The target is an Hpt domain-containing protein from Cellulosimicrobium.

Target sequence: MKDDLRRAWTALADDLDGDAQAVRRFFVAYRDLLVPRIEAAAAALARGDEGEARRMLLTVRSTSLMVGAEEVAAAVTRVLDRSGVRRVADERRALDELRAVARTVLEEVTWLLSDPPTTLGQPIGSKR

Starting nanobody binder, numbered sequentially along the chain: EVQLVESGGGLVQAGGSLRLSCVASGIKHRFFMQAWYRQPPGNERDWVATINFKETFTADSVKGRFTVSRDNAKNTLYLQMNSLEPEDTATYYCWDDLLKIWGQGTLVTVSS

Folding the sequences together gives this model.
Amino acid sequence: MKDDLRRAWTALADDLDGDAQAVRRFFVAYRDLLVPRIEAAAAALARGDEGEARRMLLTVRSTSLMVGAEEVAAAVTRVLDRSGVRRVADERRALDELRAVARTVLEEVTWLLSDPPTTLGQPIGSKR
Amino acid sequence: EVQLVESGGGLVQAGGSLRLSCVASGIKHRFFMQAWYRQPPGNERDWVATINFKETFTADSVKGRFTVSRDNAKNTLYLQMNSLEPEDTATYYCWDDLLKIWGQGTLVTVSS
């Protein structure tokens, strides 16, 4: 997961012609909004608002793929699959898995933001 | 200072088409993710479509009829709306996820 995030940062920076500030802003936004978006989706599921829940979950999945957090994206997919069968216990379990992996990813994003890769693809974590 | 300004709304007959624009002023950066939302009269704001630098996705209610796109050189977000129905009547807003800002909205009215 940590290496995936660094690779995604470097790839995103390359896609954006080395605009490191824009990449940083995206990762900061991801860190700050990940949990609120997950909880908004959970609240929407609890009230039966499947449209809003799907909206929030797809946003979490898309932004997670962009930052290289593939385990968060996979956990989102499991929530989406479980809400389709409407099994409350399975949905709760999938949401708890999503919450757990999100906490791990937020720690890794925080570390990445403290020592980000250069736009020239410098080795990850080598300076420490 | 960055502002989002929507335009292109108006009155259109059912079955017609409109293209909405959202121009970001005062900024020269690459976008990451932008979206269209709509607020029907007397209802809450609903998501319509999202675009990032890799892909687009749309709400099921408008899939196949609405297409989100972007012209990066003009810093402009578009929503092409085809086969419009009266239930598409709403104020349409653009959203920039990086900047956390909304536009002021543009009204679309679809008559029968």

Every structure and binding outcome here is computed rather than measured.

Problem: Binder Leu98, in CDR3, rests against target Arg25. Predict the consequence of p.Leu98Met for target engagement.

Solution: Engagement is predicted to be stronger. Met98 keeps Arg25 and adds target Phe26, probably because its longer, flexible side chain can reach the ring. This design becomes the template.

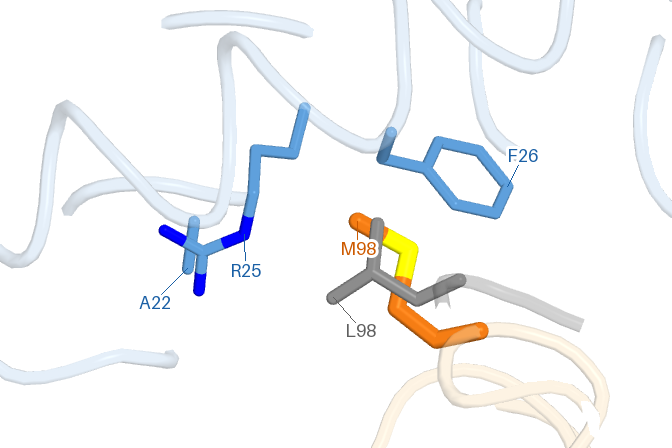
The p.Leu98Met site near target Arg25 and Phe26, with the old side chain gray, the new one orange and target residues blue. Throughout, dashed lines are the polar contacts of just the one model drawn; the discussion ignores those that don't recur across predictions.

Problem: Binder Lys54 (CDR2) touches target Met66, and Met98 touches target Arg25 and Phe26. Do p.Lys54His and p.Met98Ile together leave binding better or worse than the template's?

Solution: Worse, by prediction. His54 moves to target Leu65, and Ile98 retains only Phe26. Either change could be responsible, and neither is kept.

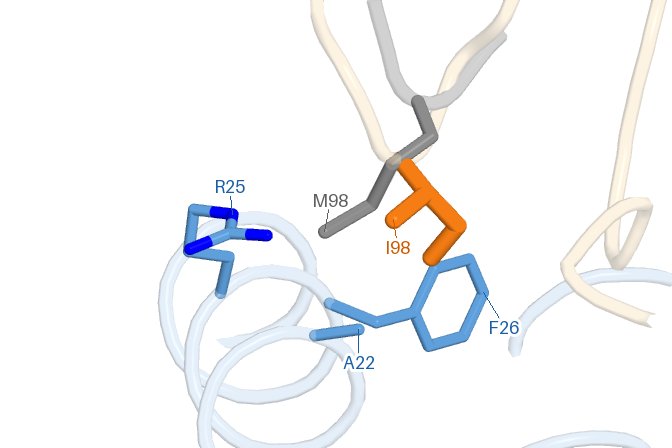
The p.Met98Ile site with target Ala22, Arg25 and Phe26.

Problem: Binder Thr58 (CDR2) grazes target Arg54, while Lys100 (CDR3) sits near the like-charged target Arg37. Say whether p.Thr58Pro with p.Lys100Arg raises binding.

Solution: In the model it does, and both enter the template. The Pro58 backbone hydrogen-bonds to Arg54, while Arg100 still faces a like charge. Proline may hold the backbone in a useful shape, though the trial cannot divide the credit.

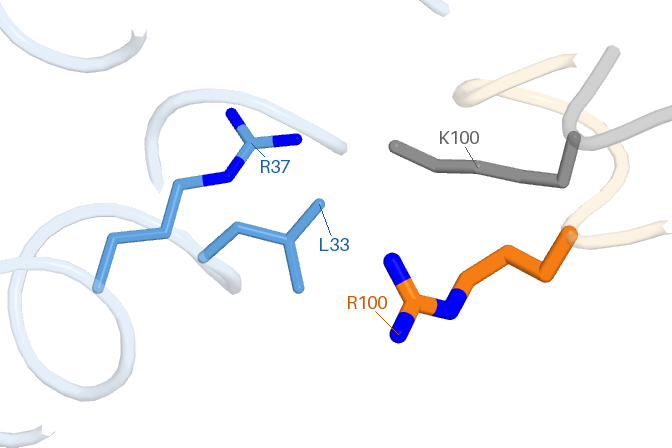
The p.Lys100Arg site with target Leu33 and Arg37.

Problem: Binder Phe57 (CDR2) lies across Leu58, Thr59 and Ser62 on a target helix. Does p.Phe57Trp weaken the interaction?

Solution: Yes, the predicted interaction weakens, so the template stands. Trp57 touches the same residues, but binder Arg30 loses its packing against target Asp19. The larger ring may seat the binder differently in these surroundings.

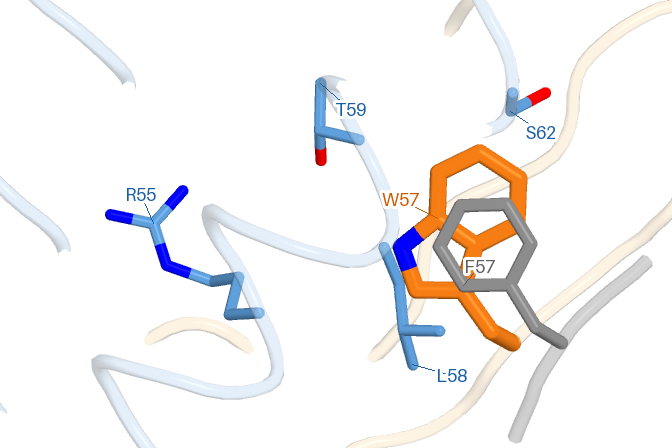
The p.Phe57Trp site with target Leu58, Thr59 and Ser62.

Problem: Binder Met33 (CDR1) touches target Thr59 and Thr63, Phe57 covers the neighboring helix surface, and Pro58 bonds to target Arg54. Predict the effect of combining p.Met33Val, p.Phe57Trp and p.Pro58Tyr.

Solution: Much weaker engagement is expected, and the set is dropped. Val33 only brushes Thr63, Trp57 holds just target Leu58, and Tyr58 finds no lasting partner. The binder seems to loosen along this helix.

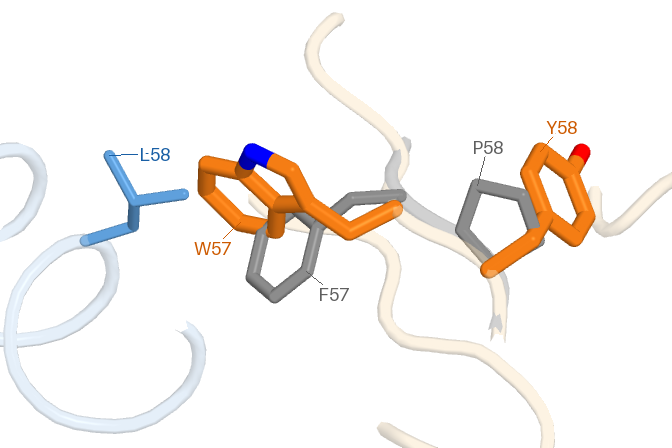
The p.Phe57Trp and p.Pro58Tyr sites near target Leu58, with the old binder laid onto the new pose.

Problem: Binder Ile27 (CDR1) has no consistent contact with the target. Is binding better or worse with p.Ile27Tyr?

Solution: Predicted binding is worse, so Ile27 stays. Tyr27 makes no stable contact either, yet binder Arg30 loses packing against target Asp19 and Ala22, and binder Lys54 leaves target Met66. The effect is presumably indirect, perhaps through the shape of CDR1.

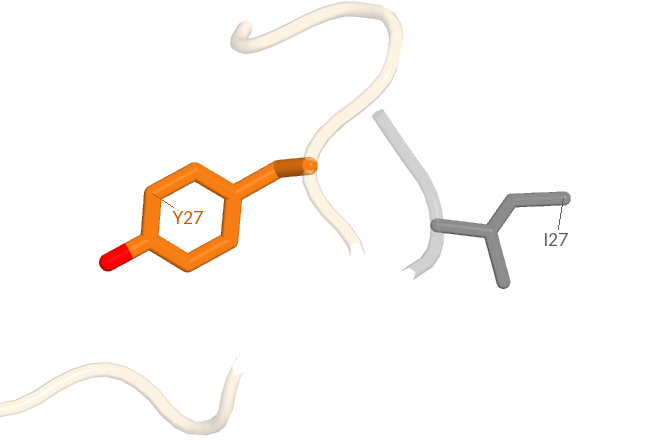
The p.Ile27Tyr site, with the old binder laid onto the new pose and no target residue close enough to draw.

Problem: Binder Phe57 spans target Leu58, Thr59 and Ser62. Say whether p.Phe57Ser raises binding.

Solution: It doesn't; modelled binding falls sharply, and the template is unchanged. Ser57 loses hold of the helix. Binder Arg100 gains target Leu33, but the binder's Pro58 hydrogen bond and Lys54 packing disappear. Serine is probably too small and polar to cover this surface.

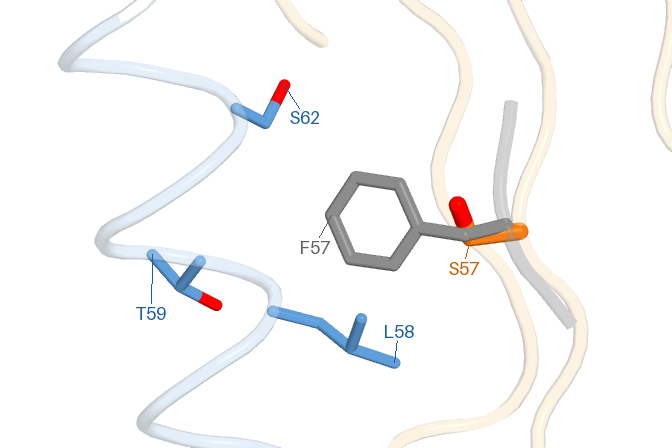
The p.Phe57Ser site with target Leu58, Thr59 and Ser62.

Problem: Binder Ile27 stays clear of the target, Phe32 (CDR1) nestles among target Leu16, Ala22 and Phe26, and Phe57 covers target Leu58, Thr59 and Ser62. Do p.Ile27Val, p.Phe32Ala and p.Phe57Met weaken the interaction?

Solution: Yes, the prediction is far weaker, and none is kept. The binder cannot be placed reliably, so there are no new contacts to read. Removing aromatic rings from separate patches plausibly costs too much buried surface.

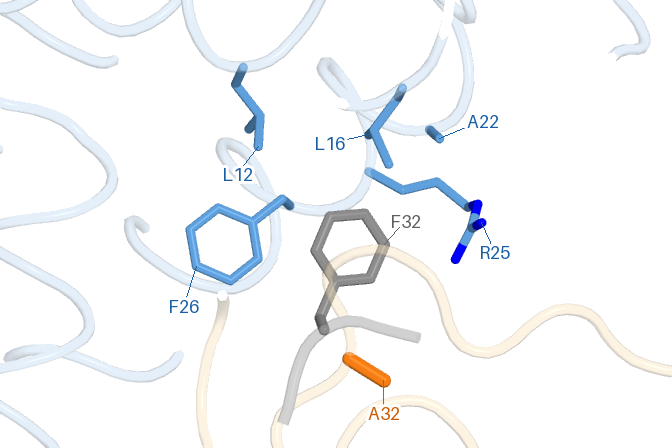
The p.Phe32Ala site with target Leu16, Ala22 and Phe26, the variant laid onto the earlier design's pose.

Problem: Binder Phe32 contacts target Leu16, Ala22 and Phe26. Predict the consequence of p.Phe32Val alone.

Solution: Engagement is predicted to stay about the same, and the template keeps Phe32. Val32 retains Leu16 and Phe26 and trades Ala22 for target Met66. Binder Arg30 also leaves Ala22 but gains a salt bridge to target Asp17. A smaller hydrophobic side chain apparently suffices here.

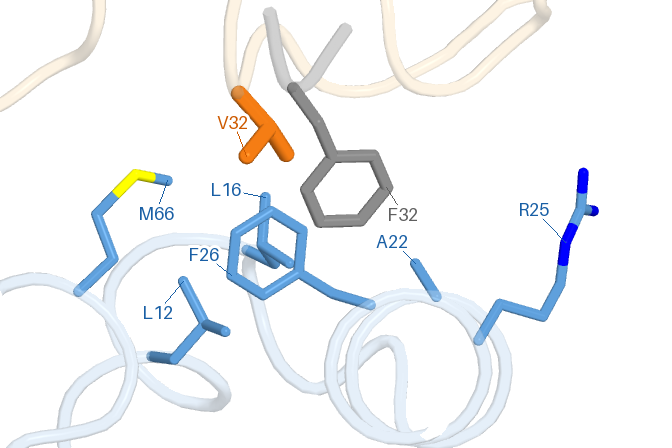
The p.Phe32Val site with target Leu16, Ala22, Phe26 and Met66.

Problem: Binder Asn52 (CDR2) hydrogen-bonds to target Ser62 and touches target Met66. Phe57 lies on the same helix, while Leu99 (CDR3) has no regular partner. Do p.Asn52Gly, p.Phe57Asp and p.Leu99Thr leave binding better or worse?

Solution: Far worse, as computed, and all are discarded. No trustworthy binding arrangement emerges. Losing a hydrogen-bonding side chain while putting a charge beside target Leu58 may explain this, but the substitutions cannot be separated.

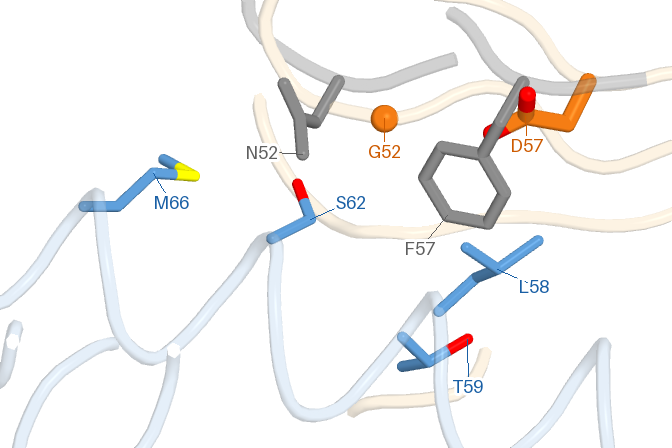
The p.Phe57Asp and p.Asn52Gly sites with target Leu58, Thr59, Ser62 and Met66.

Problem: Binder Arg30 (CDR1) forms a salt bridge with target Asp19, touches target Ala22 and hydrogen-bonds to the backbone of target Leu16. Phe57 keeps its helix contacts. Say whether p.Arg30Tyr with p.Phe57Trp raises binding.

Solution: It doesn't; predicted binding drops, and the template stands. Tyr30 merely leans on Leu16, and Trp57 touches target Leu58 and Ser62 but misses Thr59. Tyrosine cannot replace the charge pairing, but Trp57 alone also fares worse, so the cost of Tyr30 is uncertain.

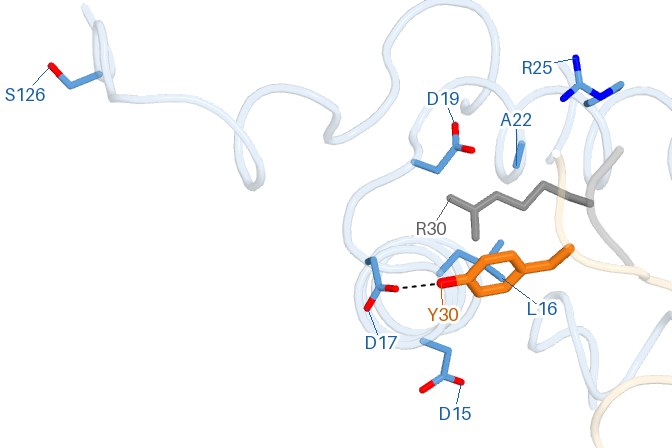
The p.Arg30Tyr site with target Leu16, Asp19 and Ala22.

Problem: Binder Asn52 bonds to target Ser62 and rests beside target Met66. Does p.Asn52Tyr weaken the interaction?

Solution: Yes, greatly in the model, so Asn52 stays. Tyr52 presses against Ser62 and target Leu65 without the hydrogen bond, and binder Arg30 loses target Asp19 and Ala22. The ring is probably too bulky, disturbing even distant contacts.

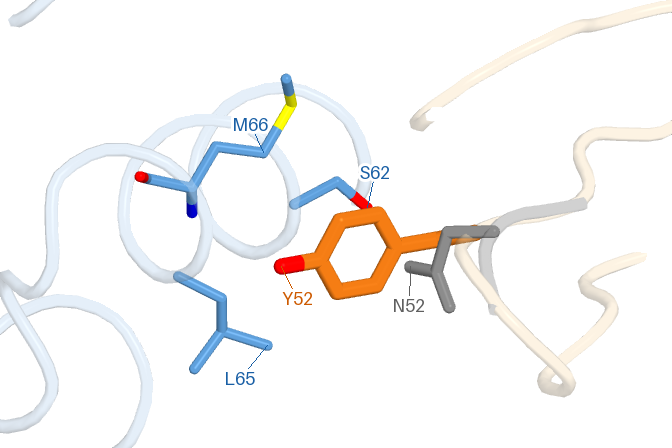
The p.Asn52Tyr site with target Ser62, Leu65 and Met66, the old binder laid onto the new pose.

Problem: Binder Met33 touches target Thr59 and Thr63, and Phe57 touches target Leu58, Thr59 and Ser62. Predict the consequence of p.Met33Val with p.Phe57Trp.

Solution: Stronger engagement is predicted, and both join the template. Val33 only skims the threonines, while Trp57 keeps the old ring's partners. Binder Arg30, Asn52 and Phe53 each lose some packing, so contacts alone do not explain the gain. Since Trp57 by itself fares worse, shrinking residue 33 may make room for it. The earlier, much poorer combination differs only by p.Pro58Tyr, which argues for proline there.

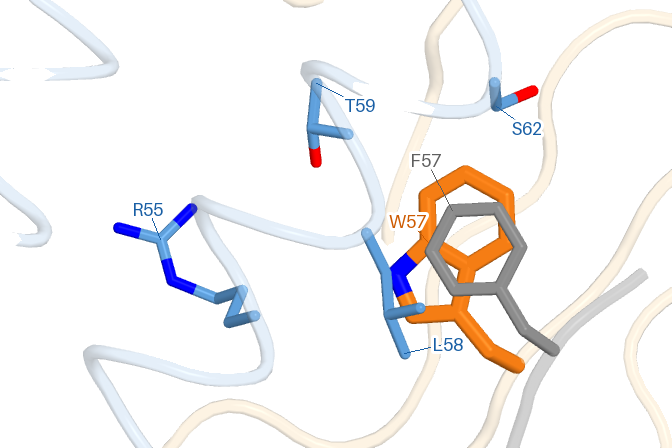
The p.Phe57Trp site with target Leu58, Thr59 and Ser62.

Problem: Binder Arg30 engages target Leu16, Asp19 and Ala22, Asp97 (CDR3) forms a salt bridge with target Arg37, and Met98 touches target Arg25, Phe26 and Ala29. Is binding better or worse with p.Arg30Tyr, p.Asp97Glu and p.Met98Ile?

Solution: The prediction is much worse, and none is adopted. Glu97 preserves its salt bridge and adds target Thr59, but Tyr30 keeps only Leu16 and Ile98 only Phe26. Binder Glu55 loses its hydrogen bond to target Ser62, and Trp57 leaves Thr59. The missing Asp19 salt bridge is one possible cause.

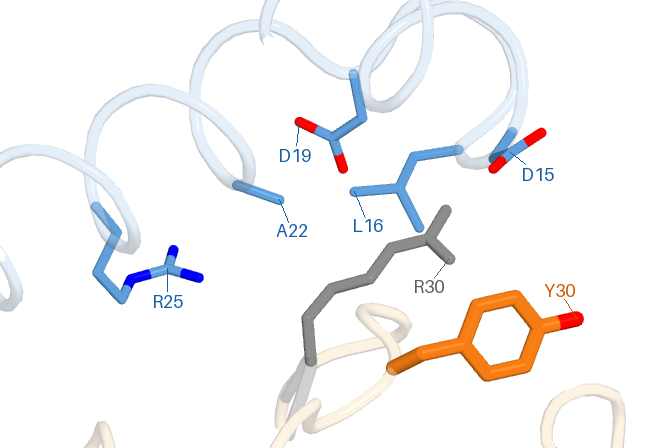
The p.Arg30Tyr site with target Leu16, Asp19 and Ala22.

Problem: Binder Val33 lightly contacts target Thr59 and Thr63, Phe53 (CDR2) touches target Asp15 and Met66, and Pro58 bonds to target Arg54. Say whether p.Val33Trp, p.Phe53Tyr and p.Pro58Asp raise binding.

Solution: They don't; computed binding falls steeply, and the template stands. The model finds no dependable placement for the binder. Trp33 may crowd Trp57, though losing the proline could matter as much.

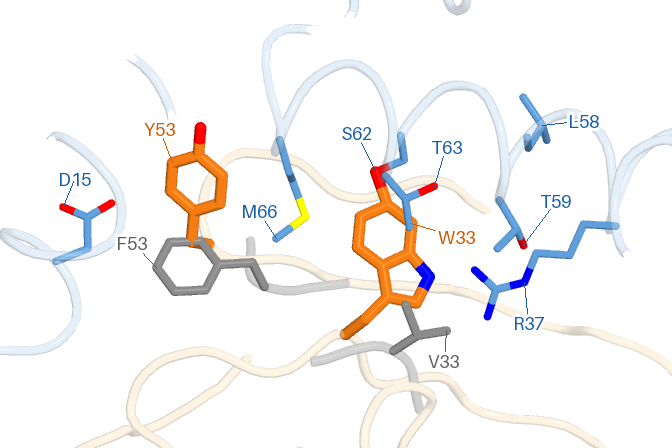
The p.Val33Trp and p.Phe53Tyr sites with target Asp15, Thr59, Thr63 and Met66.

Problem: Binder Asn52 bonds to target Ser62, Phe53 touches target Asp15 and Met66, and Pro58 bonds to target Arg54. Do p.Asn52Gly, p.Phe53Tyr and p.Pro58Tyr weaken the interaction?

Solution: Yes, the modelled interaction weakens, and the set is dropped. The binder shifts, leaving Gly52 and Tyr58 with only glancing contacts. Tyr53 gains a backbone hydrogen bond with Ser62 and touches target Leu65 and Met66, while binder Glu55 pairs with target Arg61. These gains apparently cannot offset the losses, which include binder Arg30's hold on target Leu16, Asp19 and Ala22.

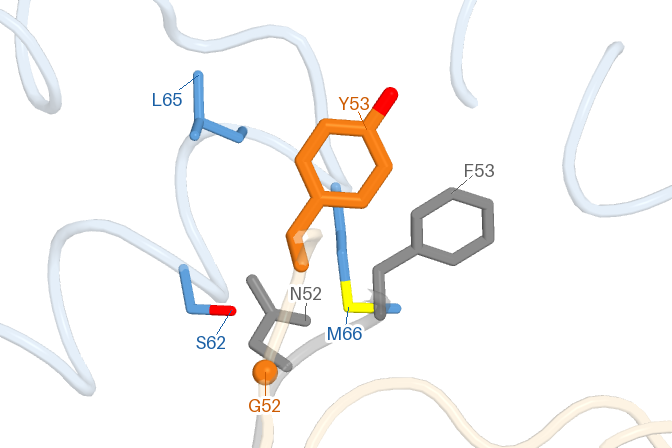
The p.Phe53Tyr and p.Asn52Gly sites with target Ser62, Leu65 and Met66, the old binder laid onto the new pose.

Problem: Binder Asn52 bonds to target Ser62, Phe53 touches target Asp15 and Met66, and Met98 meets target Arg25, Phe26 and Ala29. Predict the effect of p.Asn52Ser, p.Phe53Leu and p.Met98Ile.

Solution: Much stronger engagement is predicted, and this becomes the template. Ser52 keeps the hydrogen bond, Leu53 keeps Met66, and Ile98 keeps Phe26 and Ala29. Binder Lys54 gains target Leu65 and Met66, while Arg30 trades its bond to target Leu16 for packing against Asp19. Smaller side chains may let CDR2 settle closer, but no substitution earns individual credit, and Ile98 also appears in poorer designs.

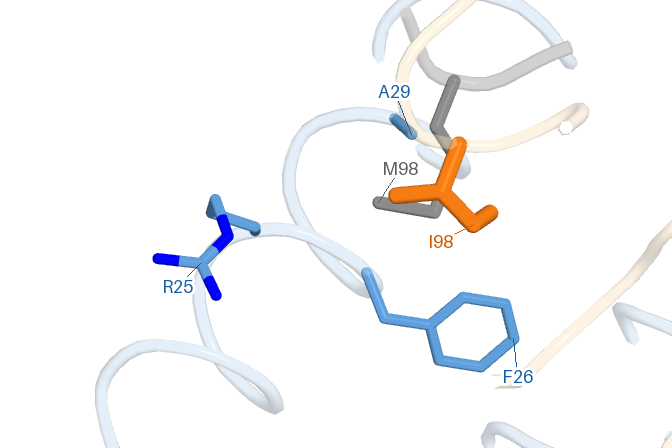
The p.Met98Ile site with target Arg25, Phe26 and Ala29.

Problem: Binder Arg30 and Asp97 form salt bridges with target Asp19 and Arg37, respectively, and Trp57 covers target Leu58, Thr59 and Ser62. Do p.Arg30Val, p.Trp57Tyr and p.Asp97Trp leave binding better or worse?

Solution: Far worse, by prediction, so none is kept. Trp97 spreads over a broad target patch including Phe26, Tyr30, Leu33 and Arg37. However, the salt bridges vanish, Val30 loses touch with the target, Tyr57 holds only Leu58, and binder Glu55 leaves Ser62. Added bulk seems a poor exchange for these contacts.

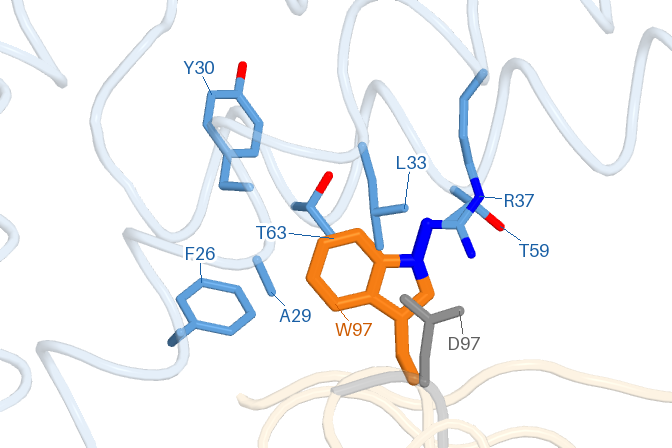
The p.Asp97Trp site with target Phe26, Tyr30, Leu33 and Arg37.

The best design overall carries p.Met33Val, p.Asn52Ser, p.Phe53Leu, p.Phe57Trp, p.Thr58Pro, p.Leu98Ile and p.Lys100Arg. It is predicted to bind far better than the starting nanobody, with a confidently modelled interface.

Final sequence: EVQLVESGGGLVQAGGSLRLSCVASGIKHRFFVQAWYRQPPGNERDWVATISLKETWPADSVKGRFTVSRDNAKNTLYLQMNSLEPEDTATYYCWDDILRIWGQGTLVTVSS

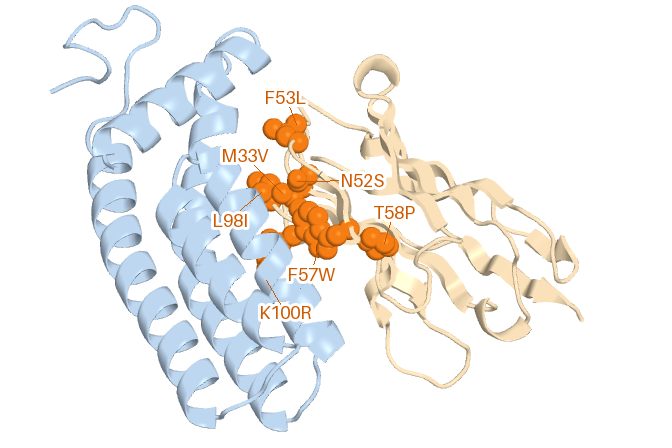
The final complex, with the target pale blue, the binder pale orange and side chains that differ from the start as orange spheres.

The predictions favor close coverage of the target helix running through Leu58, Ser62 and Met66. This calls for an aromatic ring at binder position 57, with tryptophan favored when paired with Val33, and for Pro58, whose backbone bonds to target Arg54. Position 52 suits a small side chain that hydrogen-bonds to target Ser62, as binder Glu55 also does. Binder Leu53 and Lys54 cover target Met66, while framework Tyr37 and Trp47 meet target Arg55.

Around target Phe26, the predictions favor hydrophobic side chains at binder positions 32 and 98, and position 32 need not be aromatic. They also favor keeping binder Arg30 and Asp97 opposite target Asp19 and Arg37, although those positions change only in combinations. They disfavor serine at binder position 57, tyrosine at 27, 52 or 58, and combinations that give up salt bridges for hydrophobic contact.